Engineer: The target is a Streptomyces cyclase/dehydrase: MDWGHVDPVLPQLTYRRRLTLHHGDLRVELIHPGPAHTTNDTLVWLPEQRVLFAGDVLLPGATPFVLMGSVTGSLHTLRLLRRLGPRVVVGGHGPLAGPEVIEETERYLLRLRRIATEGHAAGLTPLEAARRHGPGPFAHWSEPERLAANLHRAYAELGPAPLGTPLDVLACFGDLIAYNDGELPVSHA

The starting minibinder is: SDEAEKELKELVDAIVEALRKKGASEEEVEEIAEALKRIVKSFSKDGDEDIAILILKLILRKARS

Analyst: All structures and outcomes here come from computation, not from experiment.

Engineer: Binder K22, in helix 1, rests against target V90, P95 and L96 and hydrogen-bonds to the backbone of G91, G92, G94 and L96. Does K22Q favour binding?

Analyst: It is predicted to disfavour binding, so the starting design remains the parent. Glutamine touches target H93 and still bonds to G91 and G94, but loses the other contacts. Lysine's longer chain probably fits this loop better.

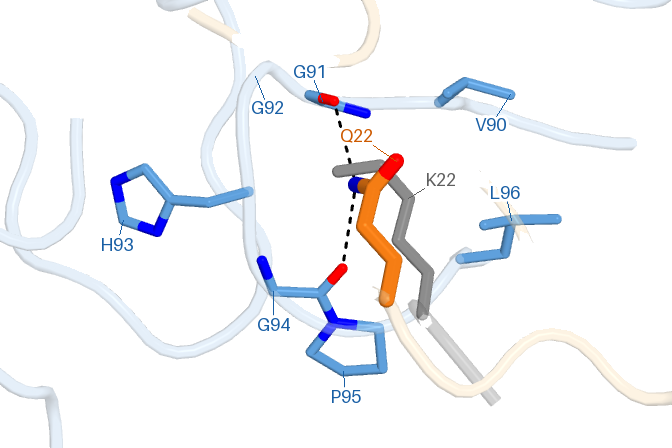
K22Q beside target V90 to L96, with the old side chain gray, the new one orange and target residues blue. In every panel, a dashed line is a polar contact in that particular model; only those that persist from model to model count as bonds in the text.

Engineer: Binder S42, in helix 2, hydrogen-bonds to target H23. Is S42R tighter, looser or the same?

Analyst: Looser, as modelled. Arginine lies against target H23 and L26 without those bonds, and binder R38 loses its salt bridge to target D25. A bulky positive residue may sit poorly near R38.

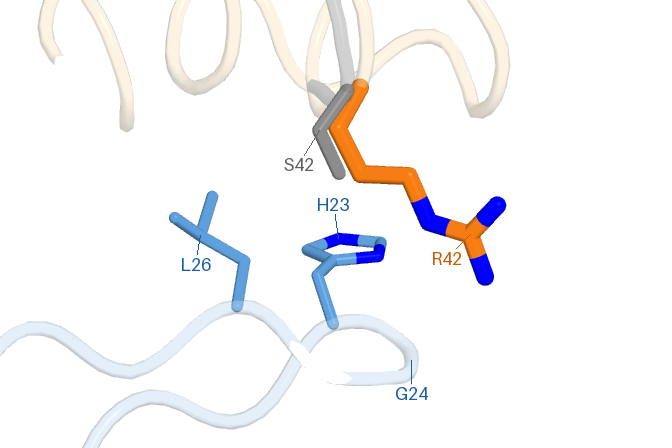
S42R beside target H23, G24 and L26.

Engineer: Binder K62, in helix 3, touches target T42, F53 and G55 and bonds to T42's backbone. Is K22Q/K62L better, worse or the same?

Analyst: Predicted binding is better, and this becomes the parent. Leucine gives up the hydrogen bond but adds target L43 and V44. Since K22Q alone hurts, the gain likely comes from leucine suiting this hydrophobic patch.

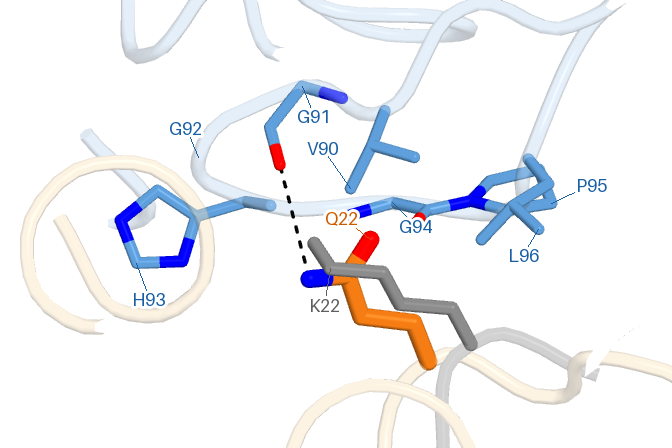
K22Q beside target V90 to L96.

Engineer: In helix 2, binder E28 touches target L96, and binder I32 touches target V51. Comment on E28R/I32T.

Analyst: It strongly disfavours predicted binding and is dropped. The binder cannot be placed reliably, so its new contacts are unknown. Lost hydrophobic bulk or the charge reversal could be responsible.

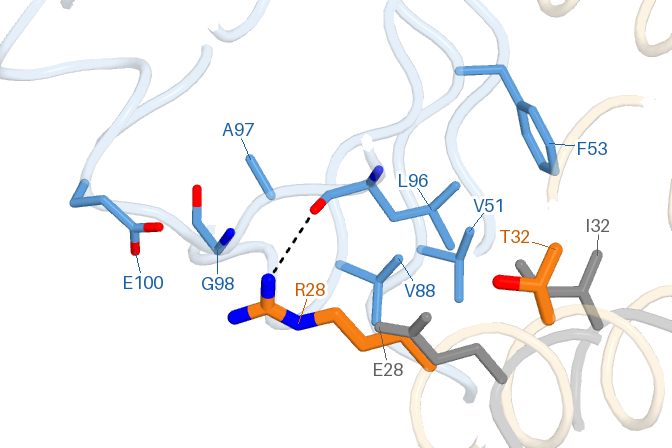
E28R/I32T with target V51, F53, V88 and L96.

Engineer: Binder loop residue D48 hydrogen-bonds to target H23. What is the verdict on changing it along with E28, in E28N/D48Q?

Analyst: Far looser in the prediction, so the parent stays. N28 trades target L96 for a hydrogen bond to R87, while Q48 keeps the H23 bond. These contacts don't explain so large a loss.

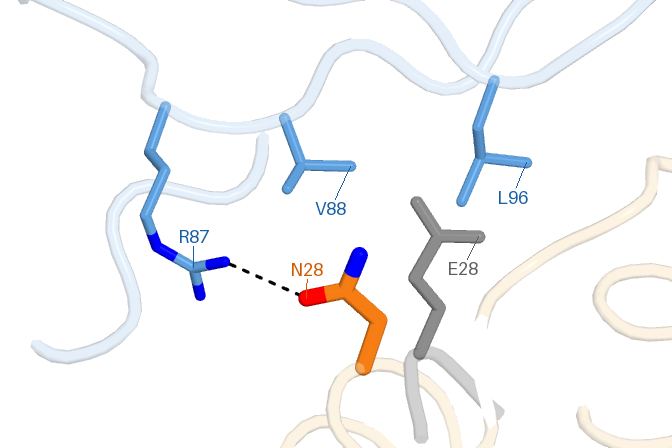
E28N near target R87, V88 and L96.

Engineer: At the end of helix 3, binder A63 grazes target V90, G91 and G92, and binder R64 grazes G92. How does A63L/R64M compare?

Analyst: Expected binding is about the same, and neither is kept. L63 only brushes those residues and target F53, and M64 finds no lasting partner, so the added hydrophobic surface probably stays largely unburied.

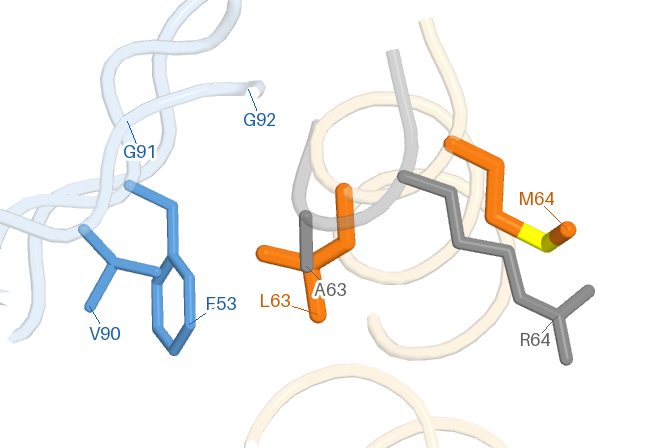
A63L/R64M near target F53 and V90 to G92.

Engineer: Binder I39, in helix 2, sits against target L26 and V28, and binder E28 still meets target L96. Does E28D/I39L favour binding?

Analyst: It disfavours computed binding and is dropped. L39 keeps both partners, while D28 hardly reaches L96. The shorter acid may be the cost, though leucine's different shape could also matter.

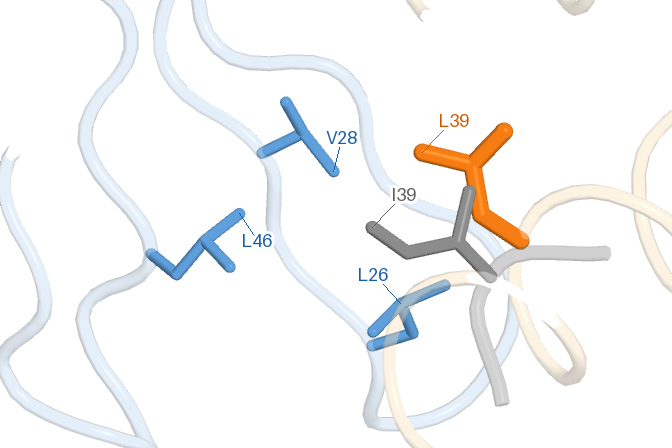
I39L beside target L26, V28 and L46.

Engineer: Binder Q22 bonds to target G91 and touches L96, while binder E31, in helix 2, forms a salt bridge with target R87. Your verdict on Q22S/E31W?

Analyst: Looser, by prediction. Serine scarcely reaches the loop. Tryptophan spreads over target Q49, V51, R87 and V88, but the salt bridge goes and binder I32 leaves V51. Either substitution could be responsible.

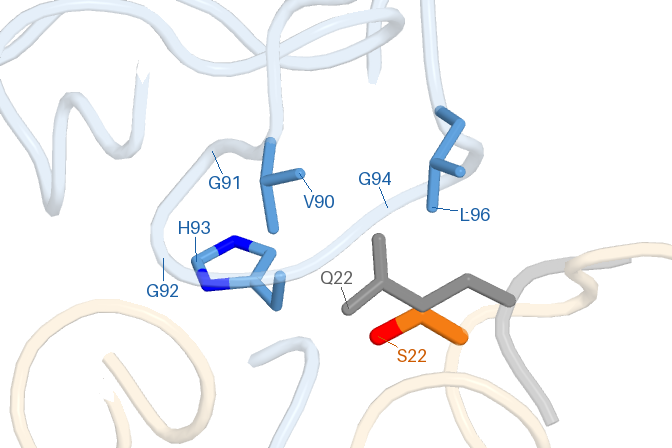
Q22S beside target V90 to G94 and L96.

Engineer: From that same Q22, is the reversion Q22K better, worse or the same?

Analyst: Better in modelled binding, making it the parent. Lysine regains target V90 and P95 and the bonds to the G94 and L96 backbone. Its fuller fit to the loop apparently helps with either residue at binder position 62.

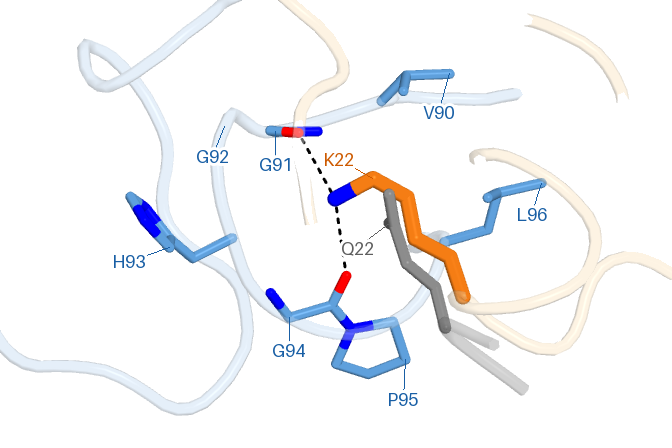
Q22K beside target V90 to L96.

Engineer: Binder S42 touches and bonds to target H23, whereas binder K57 and R61, in helix 3, have no steady partner. Comment on S42D/K57S/R61S.

Analyst: It favours predicted binding, and all three carry forward. D42 touches H23 without the hydrogen bond and the serines stay free, so contacts don't explain the gain. A more negative binder might suit the target, but no single substitution can be credited.

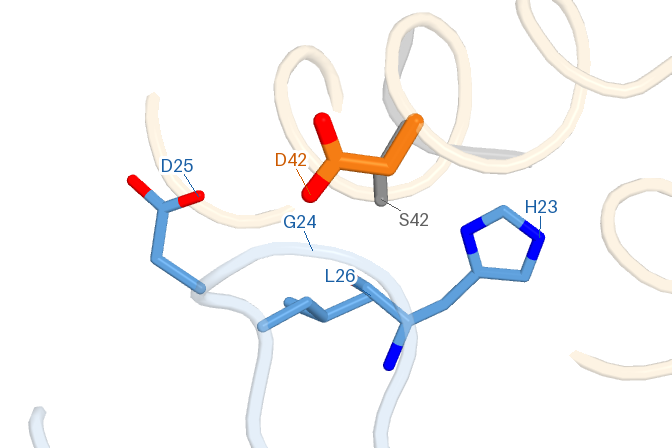
S42D beside target H23 to L26.

Engineer: Binder A24, in the loop after helix 1, rests on target L96. Is A24S tighter or looser?

Analyst: Looser, as computed, so alanine stays. Serine still touches L96, but binder K22 loses its hold on that residue and its bond to target G94. The hydroxyl may unsettle how the loops meet.

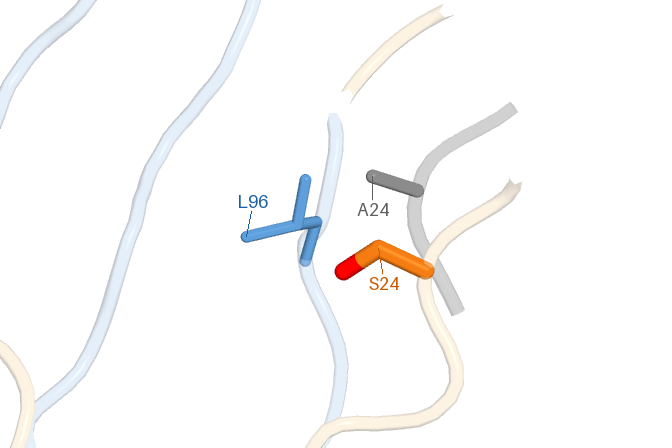
A24S beside target L96.

Engineer: Binder A35, in helix 2, touches target Q49, while binder K22 and A24 share target L96. How does K22Q/A24S/A35V compare?

Analyst: About the same in predicted binding, so the parent stands. Q22 shifts to target H93 and G94, S24 bonds to L96's backbone, and V35 keeps Q49. Binder I32 gains packing while binder L19 and R38 lose contacts, so the changes may cancel.

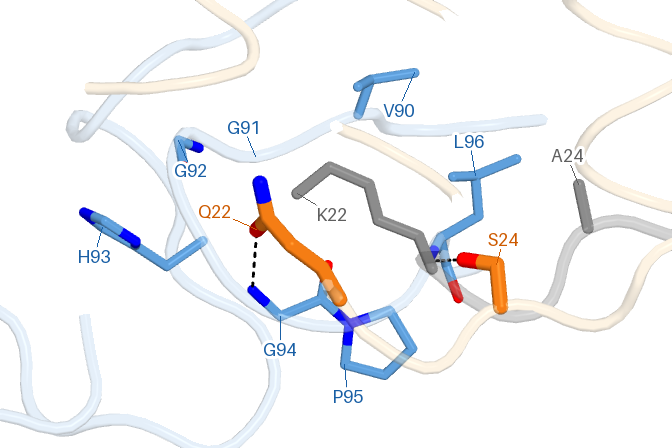
K22Q/A24S beside target V90 to L96.

Engineer: Does K22Q/A24S favour binding with A35 left against target Q49?

Analyst: It is predicted to disfavour it. The contacts nearly match the previous design's, which suggests that V35 offsets this pair's cost, perhaps by filling more space against Q49.

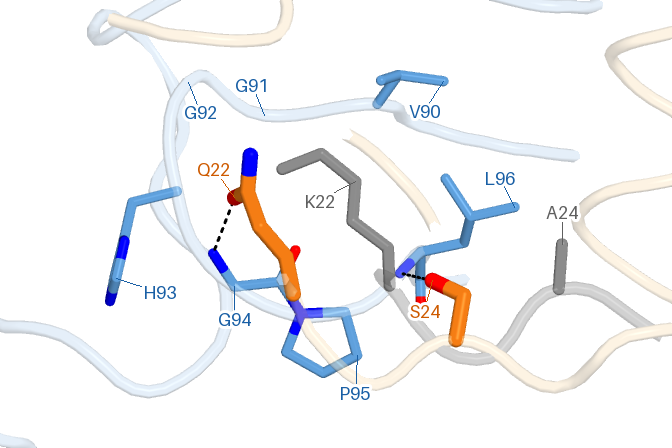
K22Q/A24S with target V90 to L96.

Engineer: Binder K22 holds the target loop, D42 touches target H23, and A63 skims target V90 to G92. Give a verdict on K22Q/D42R/A63V.

Analyst: Looser, as modelled. R42 forms a salt bridge with target D25, and V63 meets target F53 and V90. However, Q22 keeps only the G91 bond, and binder L19 and I32 leave target V90 and V51, which may outweigh the additions.

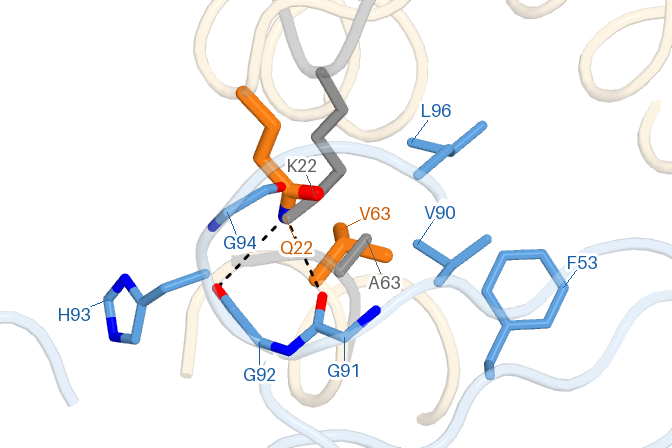
K22Q/A63V near target F53, V90 to G94 and L96.

Engineer: Binder I51, in helix 3, has no lasting target contact. Is I51E better, worse or the same?

Analyst: About the same in expected binding, and it is not kept. Glutamate finds no partner either, probably because this position lies outside the interface.

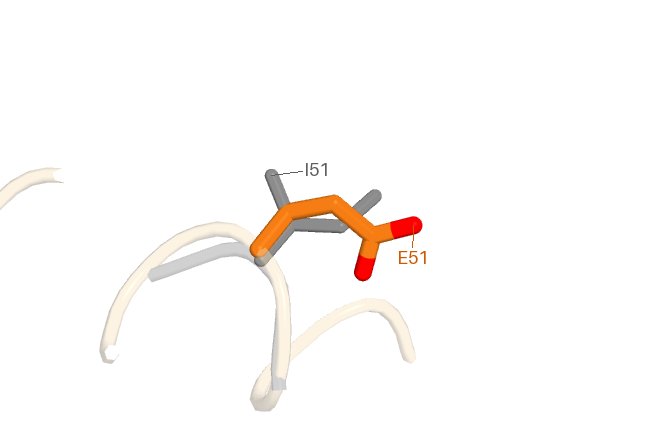
I51E, with no target residue near enough to draw.

Engineer: Binder K22 grips the target loop that A63 only skims. Does K22Q/A63V favour binding with D42 retained?

Analyst: It disfavours predicted binding. Q22 bonds to target G91 and G92 and V63 meets F53, but binder L19 and L58 lose target V90 and V44. The pair falls behind even without D42R, plausibly through losing lysine's packing.

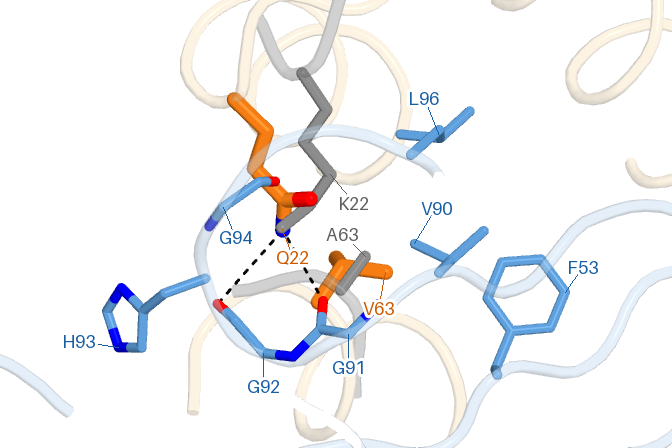
K22Q/A63V with target F53, V90 to G94 and L96.

Engineer: Which design is best overall?

Analyst: S42D/K57S/R61S/K62L, predicted to bind far better than the start, with a confidently modelled interface: SDEAEKELKELVDAIVEALRKKGASEEEVEEIAEALKRIVKDFSKDGDEDIAILILSLILSLARS

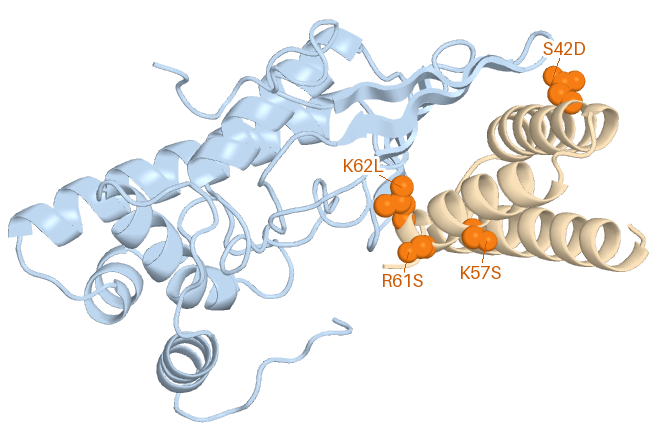
The whole complex, with the target pale blue, the binder pale orange and side chains that differ from the start as orange spheres.

Engineer: What does this target want from a binder?

Analyst: The predictions favour hydrophobic side chains against its strands, most clearly leucine at binder position 62, by target L43, V44 and F53. Binder L19, I32, I39, I55, L58 and I59 supply further strand packing, though none is varied alone. At the target's G91 to L96 loop, they favour lysine at 22, which combines packing with bonds to the backbone, and alanine at 24.

Around the edge, binder E31 and R38 pair with target R87 and E48, while binder D42, F43 and D46 surround target H23. D42, S57 and S61 are favoured as a group. The predictions argue against glutamine at 22, serine at 24 and arginine at 42. Every design changing binder E28 also fares worse, although always with a second substitution. New contacts often fail to help when established ones are lost.